Student: The site on this target, the nitrogenase-stabilizing protein NifW from Vibrio, mixes oily helical side chains with charged and polar ones. How does a nanobody cover the former while accommodating the latter?

The target is: MYLELESDFTEQLALLETAEDFLDYFVVDYDPELVEKKHIPLLRLFQKLLVCKPNADYATYQKSLRLAYKQISLGHEPMIAAGGCASCASDCSASGE

The starting nanobody is: QVQLVETGGGLVQPGGSLRLSCTASGFTFDILMMNWVRQAPGKGLEWLSGILWFLGITYYADSVKGRFTISRDNAKNTLYLQMNSLQPDDTAVYFCAKGALFRPRSSELLSGAIWGQGTQVTVSS

Tutor: We can compare mutants, each against the current lead. Every structure and outcome here is predicted, and none comes from measurement. Numbering runs sequentially along each chain, without an antibody scheme.

Student: What comes of changing the binder's Leu55 to Gly in CDR2 and Phe102 to Leu in CDR3?

Tutor: This mutant is predicted to bind better and becomes the current lead. Leu55 only brushes the target's Phe22, Gln47, Leu50 and Tyr61, and glycine keeps just the touch on Tyr61. Phe102 grazes target Ala14, while leucine finds no lasting partner. The binder also shifts: its Asp30 gains a salt bridge to target Arg44, and its Ile31 and Trp53 settle against target Ile40 and Phe22 respectively, though its Phe54 leaves target Phe46. Less bulk may allow better seating, but neither mutation can be credited alone.

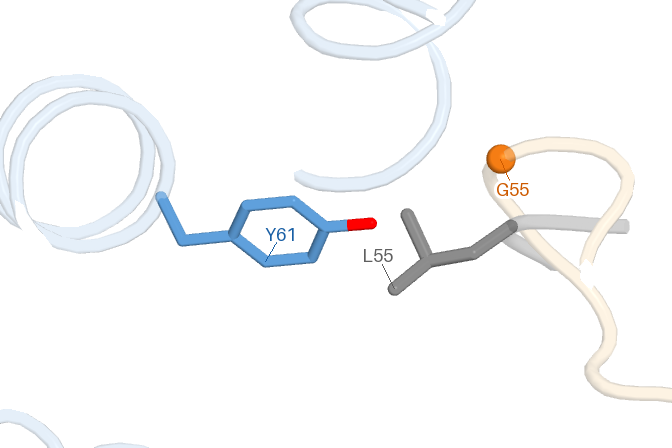
Leu55 to Gly is shown near target Tyr61, the old binder laid onto the new pose, with the old side chain gray, the new residue orange and the target blue. The close-ups each come from a single predicted structure, whose polar contacts are dashed; only those that persist from model to model count as bonds in the text.

Student: What about Asp30 to Thr in CDR1?

Tutor: Predicted affinity falls steeply. Aspartate pairs with the target's positive Arg44, which neutral threonine cannot do in the same way, and the mutant has no reliable placement. That charge pair probably helps anchor the loop.

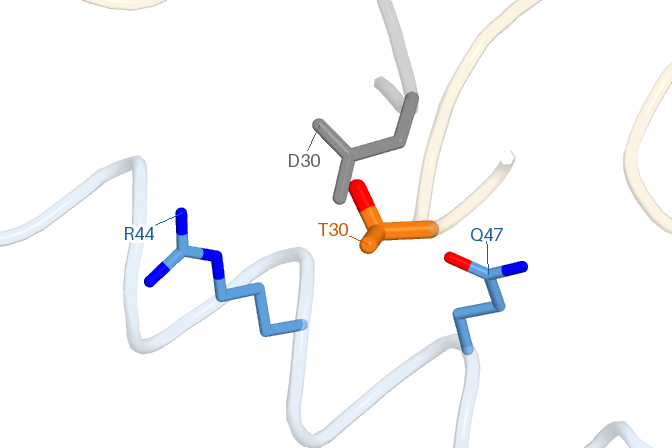
Asp30 to Thr is shown with target Arg44 and Gln47.

Student: And Tyr59 to Ser in CDR2?

Tutor: It scores far below the current lead. Tyrosine lies against target Thr10 and Ala14 and hydrogen-bonds to the Thr10 backbone. With serine the docking becomes uncertain. It retains a hydroxyl, but is probably too small to cover that surface.

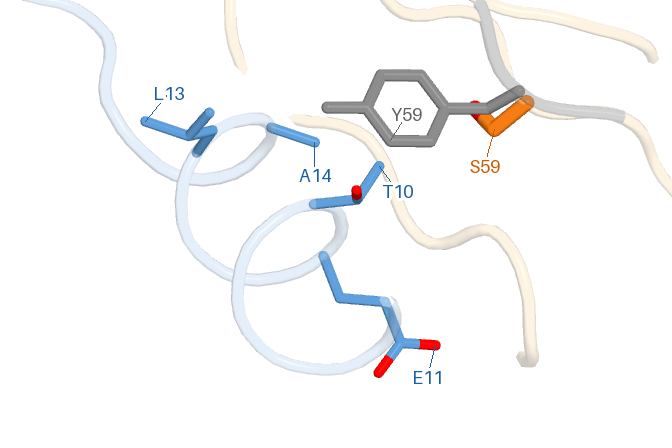
Tyr59 to Ser appears beside target Thr10, Glu11, Leu13 and Ala14.

Student: How does Met33 to Phe in CDR1 fare?

Tutor: It is a much poorer predicted binder. Flexible methionine rests on the target's small Ala14, whereas phenylalanine yields no dependable complex. A rigid ring may not fit where a bending chain does.

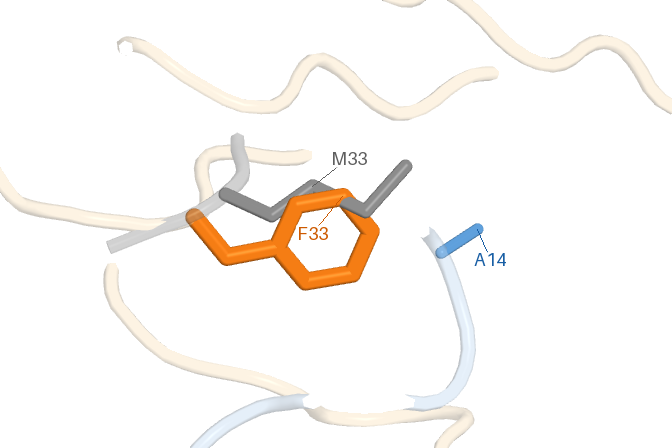
Met33 to Phe is drawn with target Ala14.

Student: What does Ala100 to Asn do in CDR3?

Tutor: Predicted affinity is about unchanged, so alanine stays. It lightly touches target Ala14, Leu15 and Glu17, while asparagine hydrogen-bonds to the Ala14 backbone and leans on Glu17. Binder Asp30 also gains a backbone hydrogen bond with target Gln47. However, binder Met33 loses target Ala14 and binder Phe54 loses Gln47, so gains and losses may cancel.

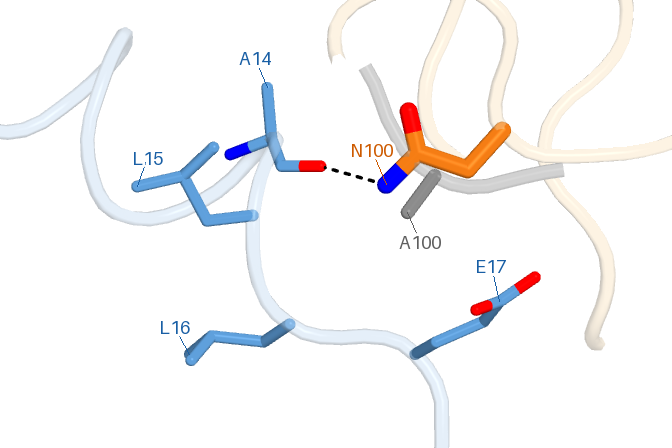
Ala100 to Asn is shown alongside target Ala14 through Glu17.

Student: And Ile31 to Val in CDR1?

Tutor: It scores level with the current lead and is not kept. Isoleucine meets target Ile40 and Leu43, while valine, a carbon shorter, holds only Leu43. The Ile40 contact seems dispensable here.

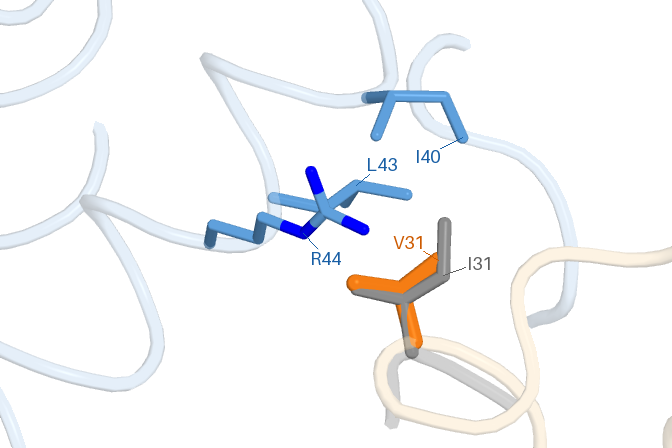
Ile31 to Val appears with target Ile40, Leu43 and Arg44.

Student: What happens with Tyr59 to Glu?

Tutor: It is predicted to bind far worse. No convincing arrangement replaces the one with tyrosine on target Thr10 and Ala14. Burying a carboxylate against those methyl groups would be costly, and the target's nearby Glu11 might repel it.

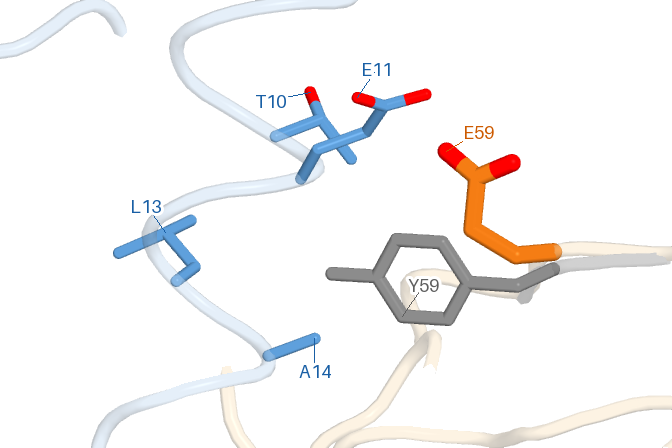
Tyr59 to Glu is overlaid on the earlier pose, by target Thr10, Glu11, Leu13 and Ala14.

Student: Suppose Phe54 to Ser in CDR2 comes with Arg103 to Phe in CDR3?

Tutor: The pair is predicted to weaken binding greatly, leaving the binder's position unresolved. Phe54 nestles among target Leu13, Phe22, Gln47, Leu50 and Tyr61, whereas Arg103 merely skims target Leu15. Emptying that largely hydrophobic pocket is a plausible cause, but the two mutations are not separated.

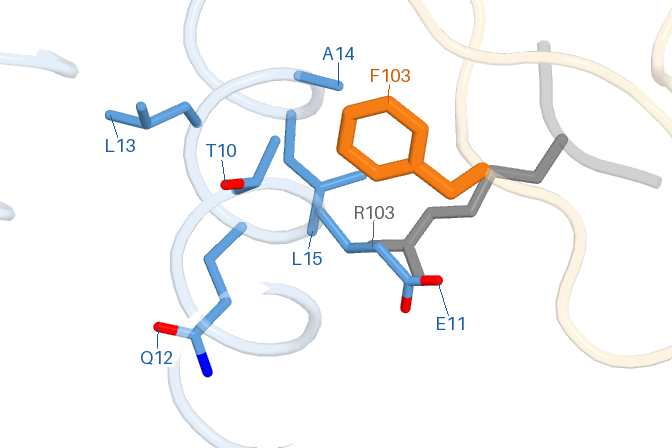
Arg103 to Phe is overlaid on the earlier pose, along target Thr10 through Leu15.

Student: What about Gly55 to Asp?

Tutor: Predicted affinity drops sharply. Glycine sits just within reach of target Tyr61, and the aspartate mutant finds no settled position. Added bulk or charge may be unwelcome there, or the loop may need glycine's backbone freedom.

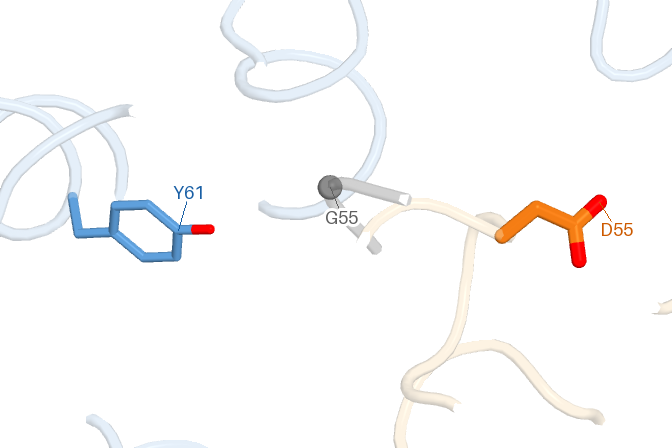
Gly55 to Asp is overlaid on the earlier pose, near target Tyr61.

Student: And Leu52 to Trp in CDR2?

Tutor: It scores far below the current lead. Leucine fits against target Leu13, but with tryptophan no trustworthy complex emerges. Both are hydrophobic, so the trouble is probably size and shape.

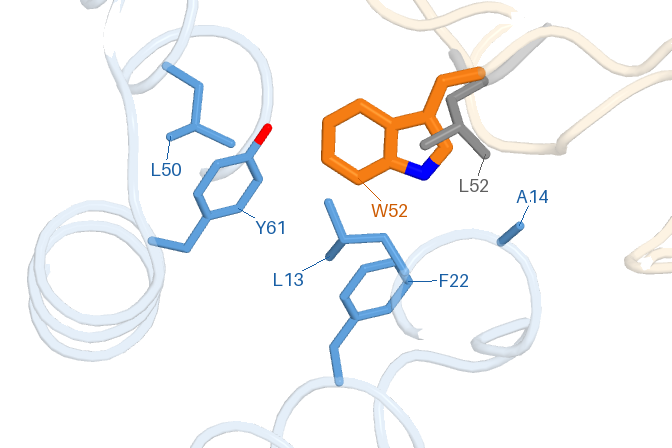
Leu52 to Trp is drawn among target Leu13, Ala14, Phe22, Leu50 and Tyr61.

Student: How do Trp53 to Ser in CDR2 and Gly99 to His in CDR3 do together?

Tutor: They make a much poorer predicted binder, with no clear docking. Trp53 covers target Phe22, Leu43 and Gln47, and Gly99 hardly reaches target Glu17. Serine gives up a broad aromatic face and histidine might crowd its loop, so either or both could be responsible.

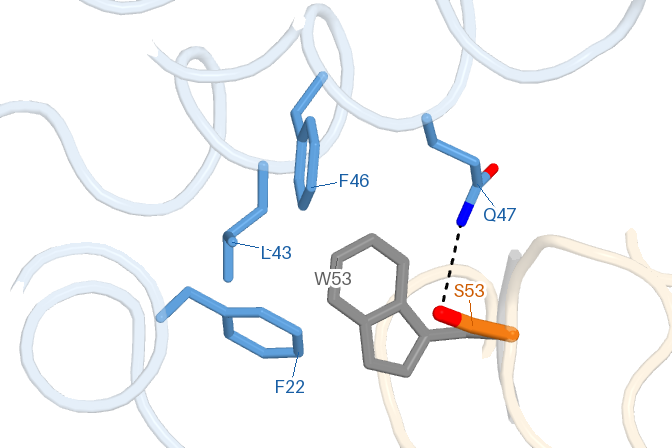
Trp53 to Ser appears with target Phe22, Leu43, Phe46 and Gln47.

Student: What of Ile31 to Glu with Phe54 to Ile?

Tutor: This mutant is predicted to bind far worse and cannot be placed with confidence. It puts a charge where isoleucine meets the target's oily Ile40 and Leu43, and removes the ring from the pocket around target Phe22 and Tyr61. Both look unfavorable, though their shares are unknown.

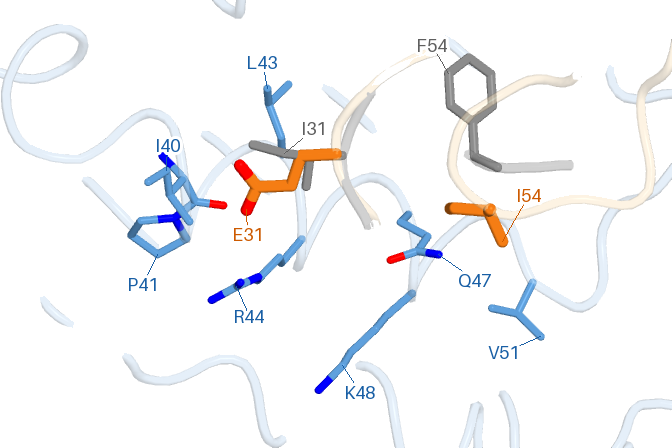
Ile31 to Glu and Phe54 to Ile are overlaid on the earlier pose, with target residues including Ile40, Leu43, Arg44 and Gln47.

Student: And Tyr59 to Leu?

Tutor: Predicted affinity rises greatly, and this becomes the current lead. Leucine stays against target Thr10 but gives up tyrosine's hydrogen bond and its contact with target Ala14, while binder Pro104 gains target Leu15. Taken with serine and glutamate, this suggests that the position needs a well-fitting nonpolar group more than a hydrogen bond.

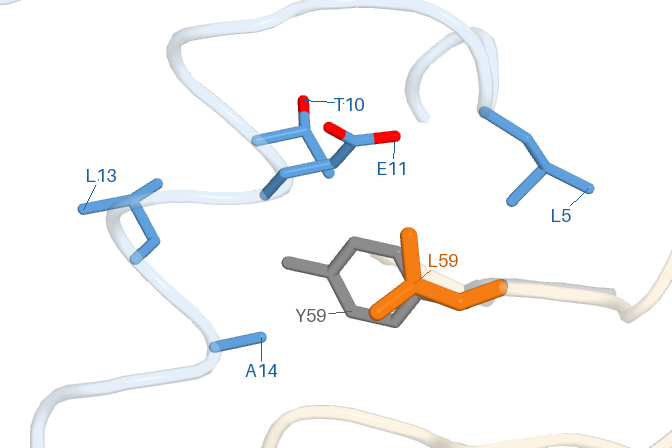
Tyr59 to Leu is shown with target Leu5, Thr10, Glu11, Leu13 and Ala14.

Student: What follows from Ile31 to Leu, plus Ile57 to Tyr in CDR2?

Tutor: The mutant scores far below the current lead. Leu31 keeps target Ile40 and Leu43 and adds Arg44, while Tyr57 keeps target Thr10 and adds Leu13. These contacts don't explain the loss, and they caution against equating more touching with a better fit.

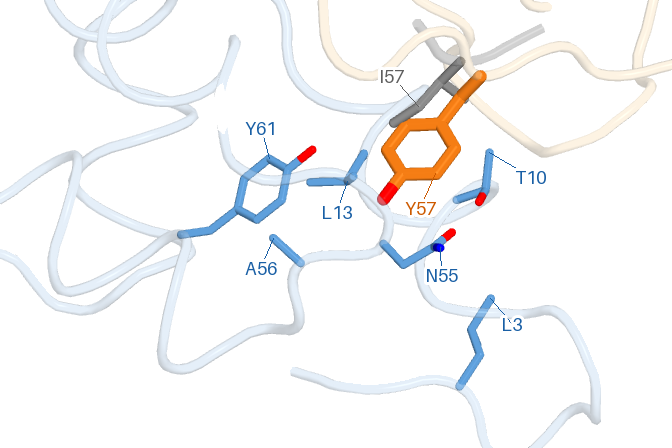
Ile57 to Tyr appears with target residues including Leu3, Thr10, Leu13 and Tyr61.

Student: How about Trp53 to Val?

Tutor: It is predicted to weaken binding. Tryptophan spans target Phe22, Leu43 and Gln47 and makes a backbone hydrogen bond with Gln47, whereas valine retains only the packing against Gln47. Binder Phe54 picks up target Phe46, but binder Ile31 and Leu101 lose target Ile40 and Ala14 respectively. Valine seems too small to bridge this patch.

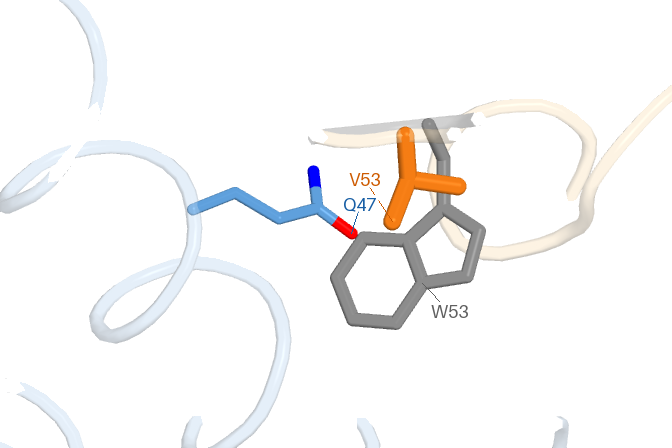
Trp53 to Val is shown by target Gln47, with the old binder laid onto the new pose.

Student: And Arg105 to Asn in CDR3?

Tutor: Predicted affinity holds roughly steady, and arginine stays. It lies against target Glu11 and forms a salt bridge with it. Asparagine has no persistent contact, though binder Leu110 gains target Glu17. Unlike the Asp30 pairing, this salt bridge appears to be expendable.

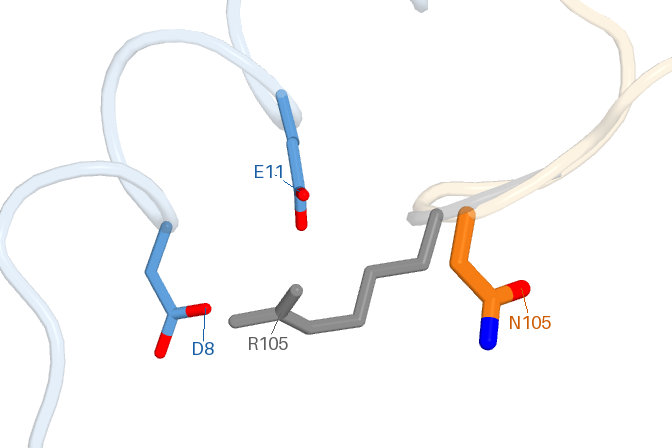
Arg105 to Asn is drawn with target Asp8 and Glu11.

Student: What does Leu52 to Tyr do?

Tutor: It is predicted to bind much worse. In the current lead, leucine sits against target Leu13 and Ala14, and tyrosine leaves the binding mode in doubt. As with tryptophan, a large ring probably lacks room.

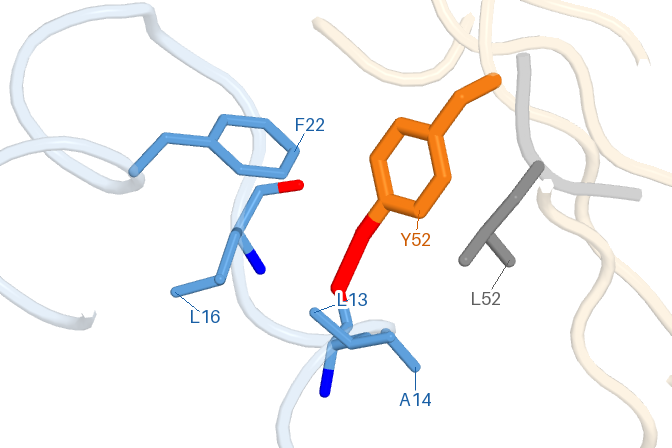
Leu52 to Tyr appears among target Leu13, Ala14, Leu16 and Phe22.

Student: And Leu32 to Thr in CDR1?

Tutor: It is a better predicted binder and becomes the current lead. Leucine presses on target Glu17, while threonine makes no stable contact with the target. Withdrawing an oily group may leave that carboxylate better hydrated, though this is an inference.

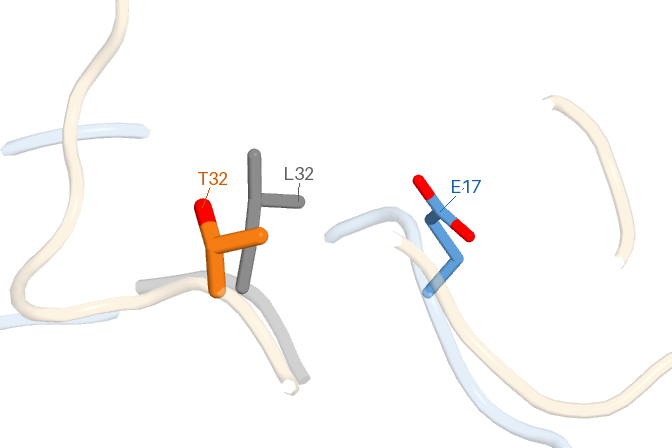
Leu32 to Thr is shown with target Glu17.

Student: Which design ranks highest overall?

Tutor: The one combining Leu32 to Thr, Leu55 to Gly, Tyr59 to Leu and Phe102 to Leu. It is predicted to bind far better than the start, with a confidently modelled interface.

Its sequence is: QVQLVETGGGLVQPGGSLRLSCTASGFTFDITMMNWVRQAPGKGLEWLSGILWFGGITLYADSVKGRFTISRDNAKNTLYLQMNSLQPDDTAVYFCAKGALLRPRSSELLSGAIWGQGTQVTVSS

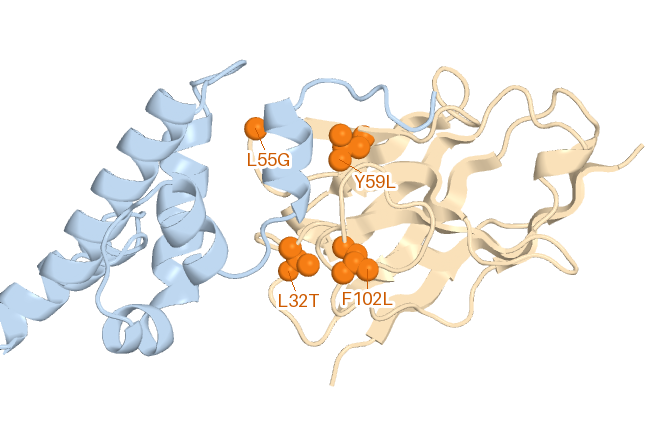
The whole final complex has the target in pale blue and the binder in pale orange, with side chains that differ from the start as orange spheres.

Student: So what does this target want from a binder?

Tutor: The predictions favor an aromatic core in CDR2, with Trp53 across target Phe22, Leu43, Phe46 and Gln47. Binder Phe54, against target Leu13, Phe22, Leu50 and Tyr61, probably matters too, though it changes only in double mutants. Around that core they favor medium-sized nonpolar side chains: Leu52 on target Leu13 and Ala14, Met33 on Ala14, Leu59 on target Thr10, and isoleucine or valine at 31 on target Leu43. They also favor Asp30 opposite target Arg44, glycine at 55, and threonine over leucine at 32, while binder positions 100 and 105 tolerate asparagine.

They disfavor aromatic rings at binder positions 33 and 52, aspartate at 55, a tiny polar or acidic residue at 59, shrinking Trp53, and removing the charge of Asp30.